Editing a nanobody against a Bacillota nucleoside-diphosphate kinase

A helical lysine marks this site on a nucleoside-diphosphate kinase from Bacillota, lying between the starting nanobody's CDR3 and its framework. All structures and outcomes here come from model predictions, and none from experiment.

Target: MYYSFIMLKPDALERQLVLEIIERLKTNDIAIEILDYRLVNKELIFKHYAHVINEMGEVFKEMAAKAFVGKYVIPMIISSRDENIIANVRKAIGATDPSKAALGTIRSDLGNDSMEKAKLEHRSCENLIHASDSYESYLTESELWFGRDISQKYT

Starting nanobody: QVKLEESGGGLVQAGGSLRLSCAASGSISLITEVGWFRQAPGKEREFVADIKLSGGDTYYADSVKGRFTIYRDNYKNTVYLQMNSLKPEDTAVYYCNASNGEFLFYYWGQGTQVTVSS

This is the structural model for those sequences.
Amino acid sequence: MYYSFIMLKPDALERQLVLEIIERLKTNDIAIEILDYRLVNKELIFKHYAHVINEMGEVFKEMAAKAFVGKYVIPMIISSRDENIIANVRKAIGATDPSKAALGTIRSDLGNDSMEKAKLEHRSCENLIHASDSYESYLTESELWFGRDISQKYT
Amino acid sequence: QVKLEESGGGLVQAGGSLRLSCAASGSISLITEVGWFRQAPGKEREFVADIKLSGGDTYYADSVKGRFTIYRDNYKNTVYLQMNSLKPEDTAVYYCNASNGEFLFYYWGQGTQVTVSS
Repeated sequence: MYYSFIMLKPDALERQLVLEIIERLKTNDIAIEILDYRLVNKELIFKHYAHVINEMGEVFKEMAAKAFVGKYVIPMIISSRDENIIANVRKAIGATDPSKAALGTIRSDLGNDSMEKAKLEHRSCENLIHASDSYESYLTESELWFGRDISQKYT
Repeated sequence: QVKLEESGGGLVQAGGSLRLSCAASGSISLITEVGWFRQAPGKEREFVADIKLSGGDTYYADSVKGRFTIYRDNYKNTVYLQMNSLKPEDTAVYYCNASNGEFLFYYWGQGTQVTVSS
């Protein structure tokens, strides 16, 4: 069994897309092992994006805080029989900018934002879901959101 | 941090040309695209042109296609907007925008005024 991490972002919850997204995972042969419903604070989200904040600095940090702090997310550990789960999940989700995501992906079919629109409105682009981009990111993110005792069960 | 400095704005007669520059400095290693937007008095800011720094793909608003050209040159940190056949309706403050499409962050410049007289 192979594992990855995803997190449903505040926009997915606010638009009531949680069940629709879960159905899309199931259609792609992806199972949910564990999920949580978490209120986000600064410490948690800054740890989640620590690498990006270190590279990009205060502008990204402020955008992440505005998008997440005081809002709810649904982190998940997911599984598949396919060793390529990390790549397969990211393909099913689609391009980071929903307006450029391929038809049939979660972000294309369910997303309603674009980077262009977000820039014009002076806000973060909303794209529904985060997915780990590597096994190392999976290990770090699953431990952050679920703790070591839980995350170790899914290695 | 990233800083963007626009220059090259000014007053020009209809039919004339201007070249805008957007110089980037600071922590620019993750910038993947640079573009131009404009805002006329009393109007919302609108897209003008964009260039992907990898591969050099360009995109233009319909209102400027064939008249404006976005490009980067051998100074890797500077993107230009060549504006030809200028019209009074091109009068606006022009803003540079640098962004990363993977991490969805962006930076705005302070803007440079372009005024096209009839």

Both chains are numbered sequentially, without an antibody scheme. The lysine is target K119, hydrogen-bonded by binder N97 and S99. CDR3 also reaches the helical target residues V52, M56, V59 and F60, and loops bearing T96 and C125. Edits are always to the binder, and each round is compared with the incumbent, the best design so far.

Round 1. S27L changes a CDR1 serine that grazes target E55 and M56, and E102Q changes CDR3's salt-bridge partner for target R90. The variant ranks worse. L27 stays peripheral, Q102 only brushes target T96 and D133, and binder L104 and Y106 shed some packing. Losing the charge pair may contribute, though neither edit is tested alone.

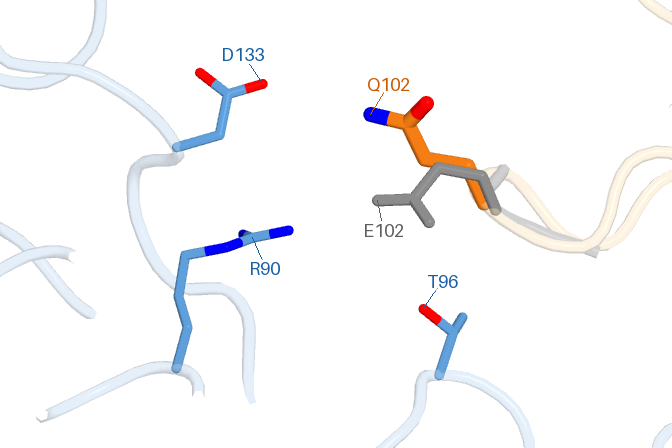
E102Q beside target R90, T96 and D133, with the old side chain gray, the new one orange and target residues blue. Throughout, dashed lines are the polar contacts of just the one model drawn; some don't hold up in repeat predictions, and the text doesn't count them.

Round 2. S27A accompanies F105Y and Y106E in CDR3. F105 packs against target M56 and F60, while Y106 lies against M63, A118, K119 and R123 and hydrogen-bonds to the backbone of A118 and R123. Predicted affinity falls sharply, and no reliable pose emerges. Glutamate probably cannot reproduce the tyrosine's broad packing surface and reach.

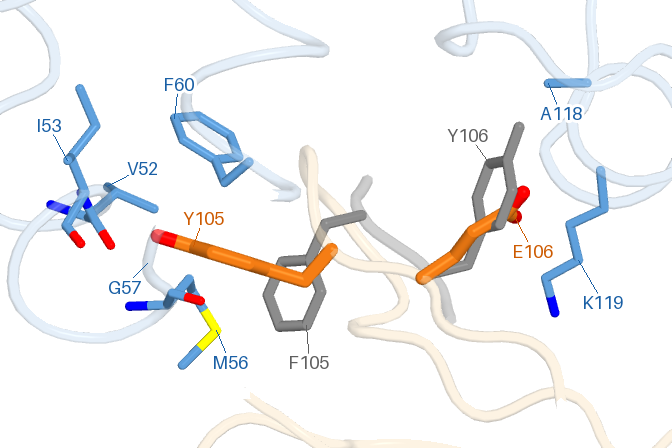
Y106E and F105Y, overlaid on the incumbent's pose, near target M56, F60, A118 and K119.

Round 3. K52Q removes a CDR2 charge close to target K100. L104T shortens a leucine nestled among target T96, M115, C125 and N127. The ranking is essentially unchanged, and the incumbent stays. T104 holds only M115 and C125, while target K100 gains a salt bridge from binder D50 and packing from binder Y59. Better electrostatics may offset the reduced packing.

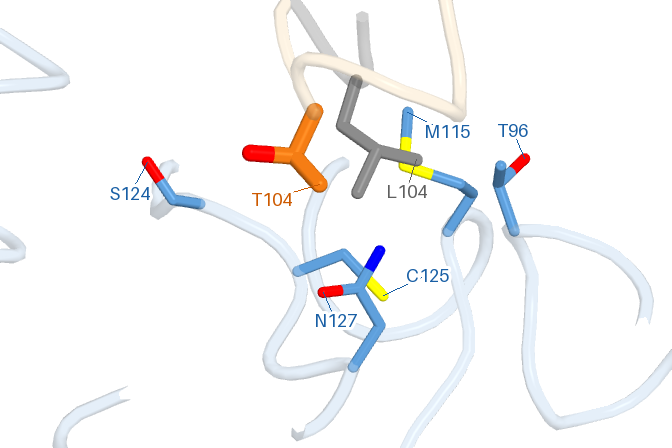
L104T among target T96, M115, S124, C125 and N127.

Round 4. S27T alters the serine beside target E55, and F103W enlarges a ring resting on target V52. Predicted binding holds about level, so neither is kept. T27 hydrogen-bonds to the E55 backbone, and W103 still meets V52. There seems to be room for a larger ring, without evident benefit.

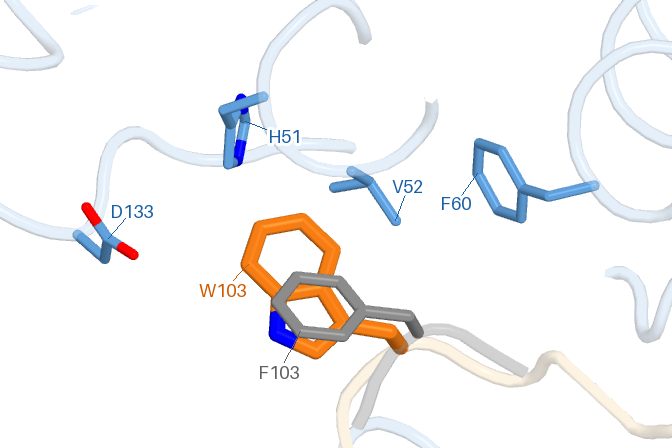
F103W near target H51, V52, F60 and D133.

Round 5. S27Y adds bulk near target E55, L104Q puts an amide where leucine meets M115 and C125, and Y106F removes the hydroxyl near the A118 and R123 backbone. Together they are predicted to impair binding severely. The pose is uncertain. An aromatic ring at 106 may be insufficient without its hydroxyl, but the other edits could also be responsible.

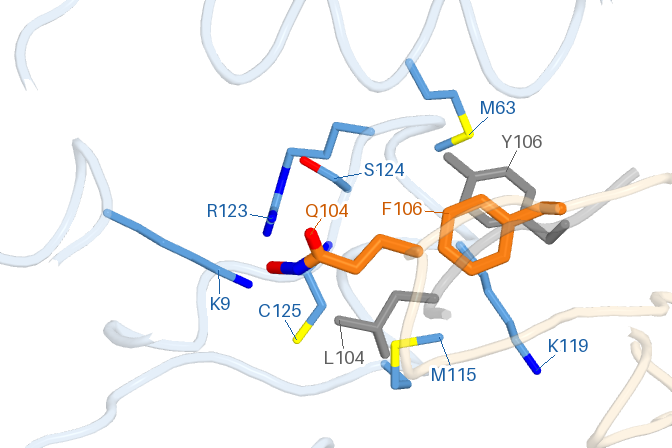
Y106F and L104Q with target M63, M115, K119, R123 and C125.

Round 6. S99D replaces a hydrogen-bond partner of target K119, F105Y modifies the ring on M56 and F60, and Y106N shrinks the tyrosine beside A118. This combination ranks far worse, with no dependable binding geometry. Aspartate could in principle pair with K119, but any gain is apparently outweighed, perhaps because asparagine cannot span the tyrosine's site.

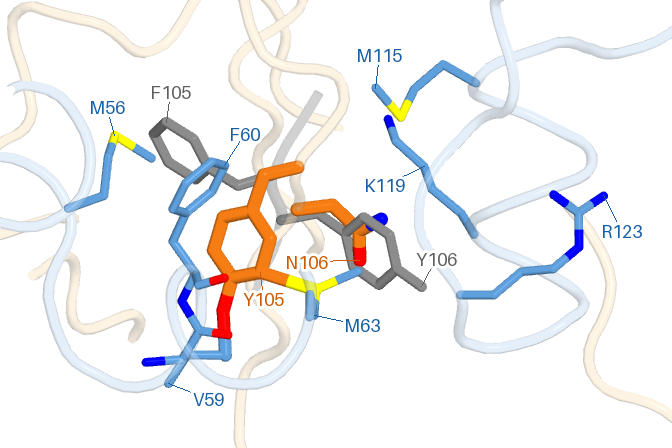
Y106N and F105Y with target M56, F60, M63, K119 and R123.

Round 7. L104F enlarges the residue against target M115 and C125, while Y106L replaces the tyrosine bonded to the target backbone. The pair is computed to be strongly unfavorable, and the nanobody cannot be placed with confidence. Both new side chains are hydrophobic, suggesting that shape and hydrogen bonding matter beyond nonpolar character.

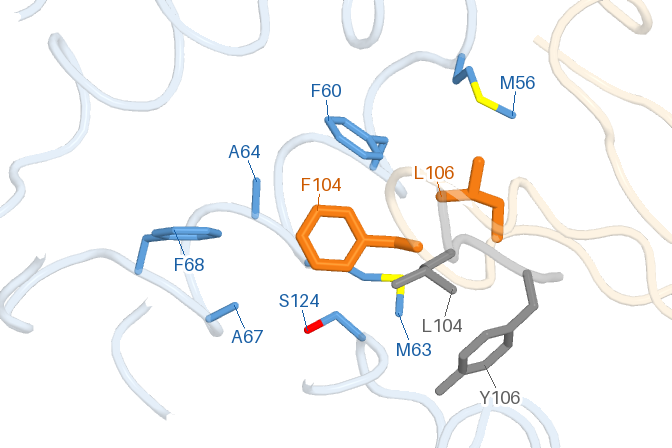
L104F and Y106L with target M56, F60, M63, F68 and S124.

Round 8. E102Q, F103V and L104T alter consecutive residues touching target R90, V52 and the M115/C125 patch, respectively. Predicted affinity drops steeply, and the pose is unresolved. Since T104 is tolerated in round 3, suspicion falls on the lost charge, the lost ring, or their combination with the shorter 104.

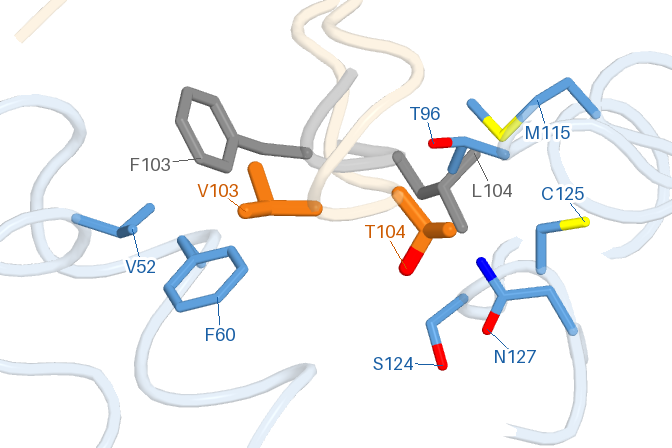
L104T and F103V near target V52, F60, T96, M115 and C125.

Round 9. S99Y replaces the small partner of target K119, E102Q neutralizes the partner of R90, and F103L removes the ring on V52. The result ranks far worse, without a trustworthy pose. As in round 8, the charge at 102 and the ring at 103 disappear together, and here tyrosine may also crowd K119.

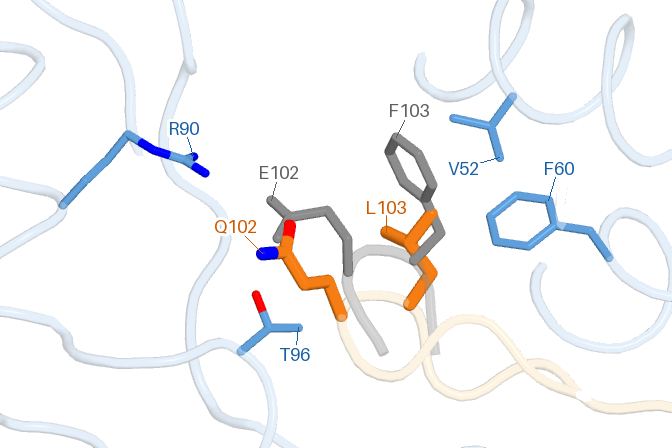
F103L and E102Q, overlaid on the incumbent's pose, near target V52, F60, R90 and T96.

Round 10. S29K changes a CDR1 serine skimming target E55, and N100F changes a CDR3 asparagine skimming target M115. The edits are predicted to boost binding, and the variant becomes the incumbent. K29 finds no stable partner, but F100 packs on target M56. Binder F105 adds target V59 and M63, and L104 adds target D97. Fuller coverage of the hydrophobic helix may outweigh the losses: the R90 salt bridge, L30's packing on M56 and Y106's on R123.

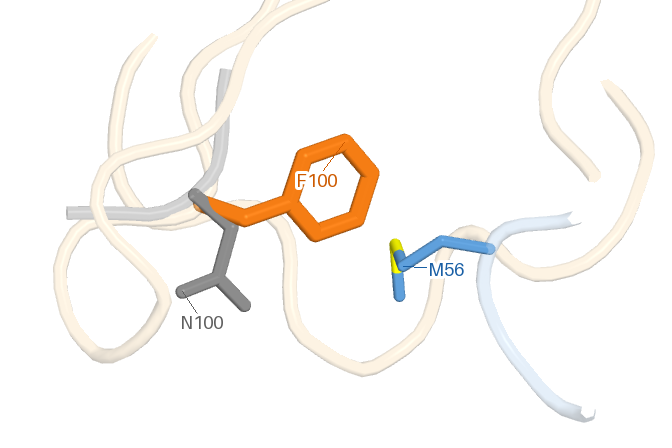
N100F beside target M56.

Round 11. K52L removes the charge near target K100, F100S removes the new ring on M56, and L104A truncates the leucine spanning target T96, D97, M115, C125 and N127. The set is predicted to diminish binding greatly. S100 has no lasting contact, and A104 only grazes its surroundings. Relieving the lysine repulsion apparently cannot compensate for the lost packing, even with binder L30 back on M56.

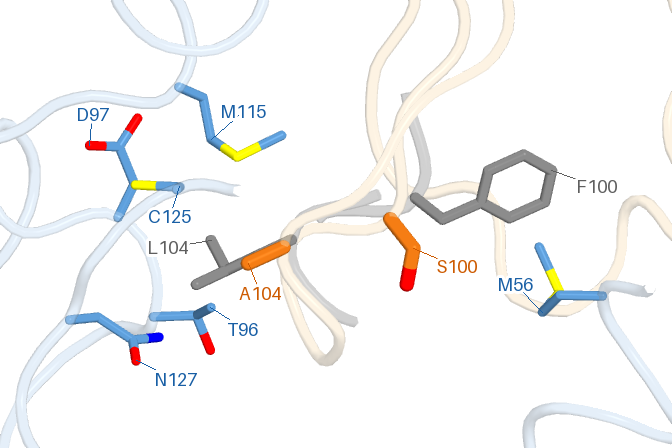
L104A and F100S with target M56, T96, D97, M115, C125 and N127.

Round 12. F103Y adds a hydroxyl to the ring now on target V52 and M56. F105V shrinks the residue covering M56, V59, F60 and M63. The design ranks better, and both edits carry forward. Y103 keeps its partners and V105 retains M56 and F60, while L104 loses target D97 and Y106 loses M63. These contacts do not explain the gain, but position 105 evidently needs no ring.

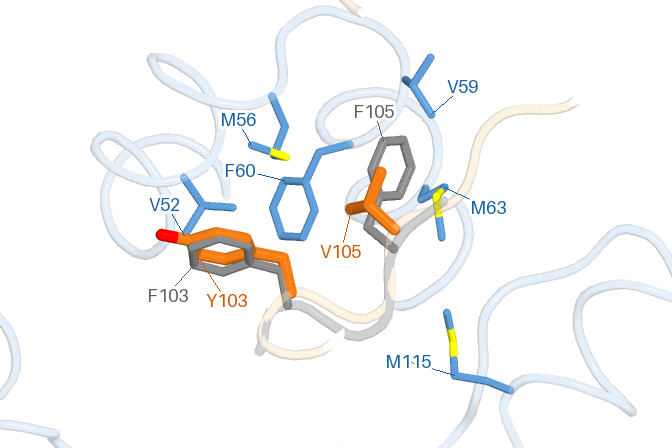
F105V and F103Y against target V52, M56, V59, F60 and M63.

Round 13. L30I changes a CDR1 leucine now just touching target E55, F100I replaces the ring on M56, and Y106D replaces the tyrosine against M115, A118 and K119. Predicted affinity falls a long way, and no convincing pose remains. Y106D is the likeliest cause, as every variant lacking this tyrosine fares similarly, although each carries other edits.

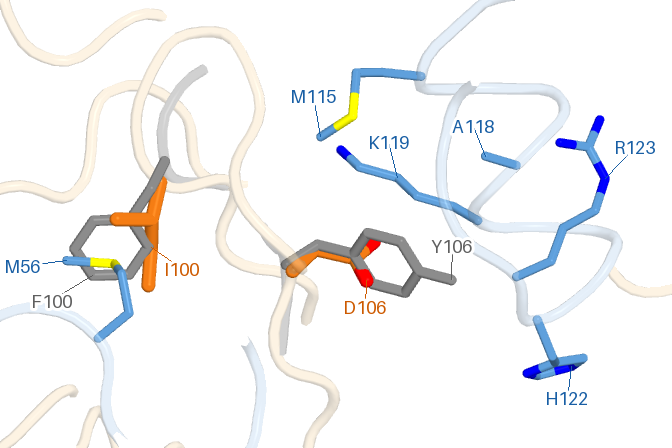
Y106D and F100I, overlaid on the incumbent's pose, near target M56, M115, A118, K119 and R123.

Round 14. G101E adds a side chain where glycine brushes target T96, and V105P replaces the valine on M56 and F60. The change is computed to be highly unfavorable. P105 keeps both partners, E101 only skims R90 and T96, and Y103 loses M56, while CDR1 gains contacts with E55 and M56. The contacts hardly account for so large a drop; proline may constrain the loop unsuitably.

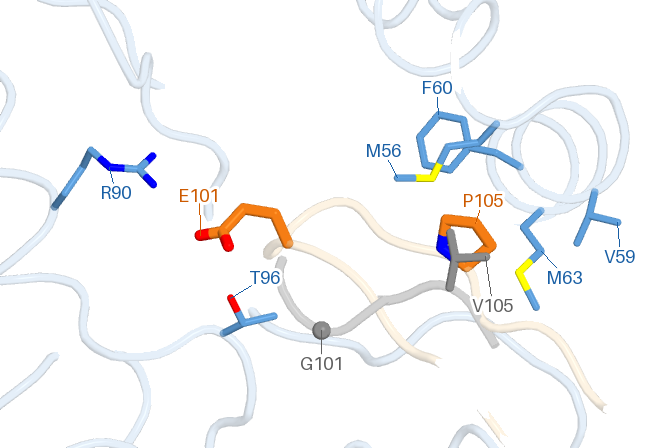
V105P and G101E with target M56, F60, R90 and T96.

Round 15. L30I alters the leucine beside target E55, F100N restores asparagine in place of the ring on M56, and G101E replaces the glycine near T96. The trio is predicted to improve binding and is retained. I30 and N100 both pack on M56, and E101 forms a salt bridge with target K100. Y103 adds target F60, V105 adds V59 and L104 regains D97, though L104 loses N127 and framework F37 loses K119. The charge pair and wider packing plausibly help. G101E's presence here also points toward proline as the difficulty in round 14.

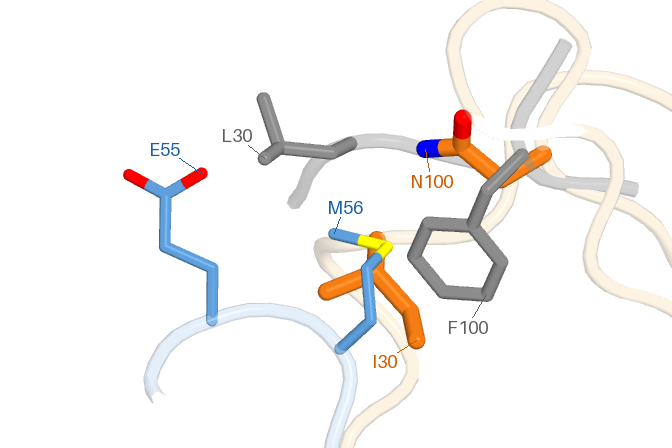
F100N and L30I beside target E55 and M56.

The round 15 design is the best overall and ranks far better than the start, with a confidently modelled interface. It carries S29K, L30I, G101E, F103Y and F105V.

Final nanobody: QVKLEESGGGLVQAGGSLRLSCAASGSIKIITEVGWFRQAPGKEREFVADIKLSGGDTYYADSVKGRFTIYRDNYKNTVYLQMNSLKPEDTAVYYCNASNEEYLVYYWGQGTQVTVSS

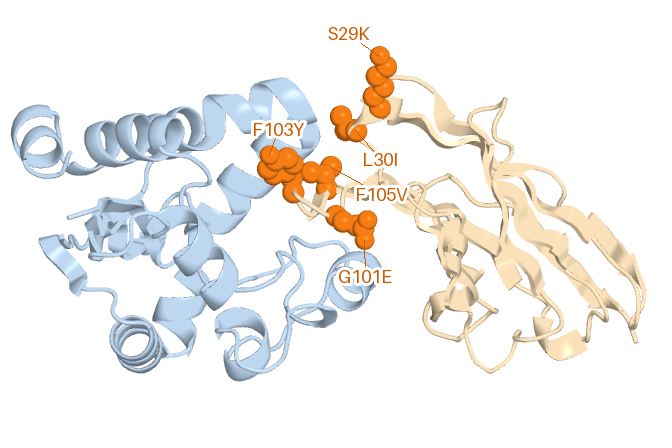
The final complex, with the target pale blue, the binder pale orange and side chains that differ from the start as orange spheres.

The predictions favor a CDR3 that grips the region around target K119 while covering the hydrophobic helix, although grouped edits leave individual contributions uncertain. The clearest preference is tyrosine at binder 106, packing on K119 and bonding to the A118 and R123 backbone. Binder N97, S99 and W108 also hold K119, and framework F37 and R45 cover L120.

Target V52, M56, V59 and F60 suit an aromatic residue at 103 and a nonpolar one at 105, where valine suffices, with I30 and N100 adding cover on M56. Leucine at 104 fits the M115/C125 patch, and threonine is tolerated in one setting. Acidic side chains suit the basic residues nearby: in the final model, binder E33 and E101 pair with target K100, and E102 again pairs with R90.

The predictions argue against replacing Y106, removing the ring at 103 while neutralizing E102, cutting 104 down to alanine, or placing proline at 105.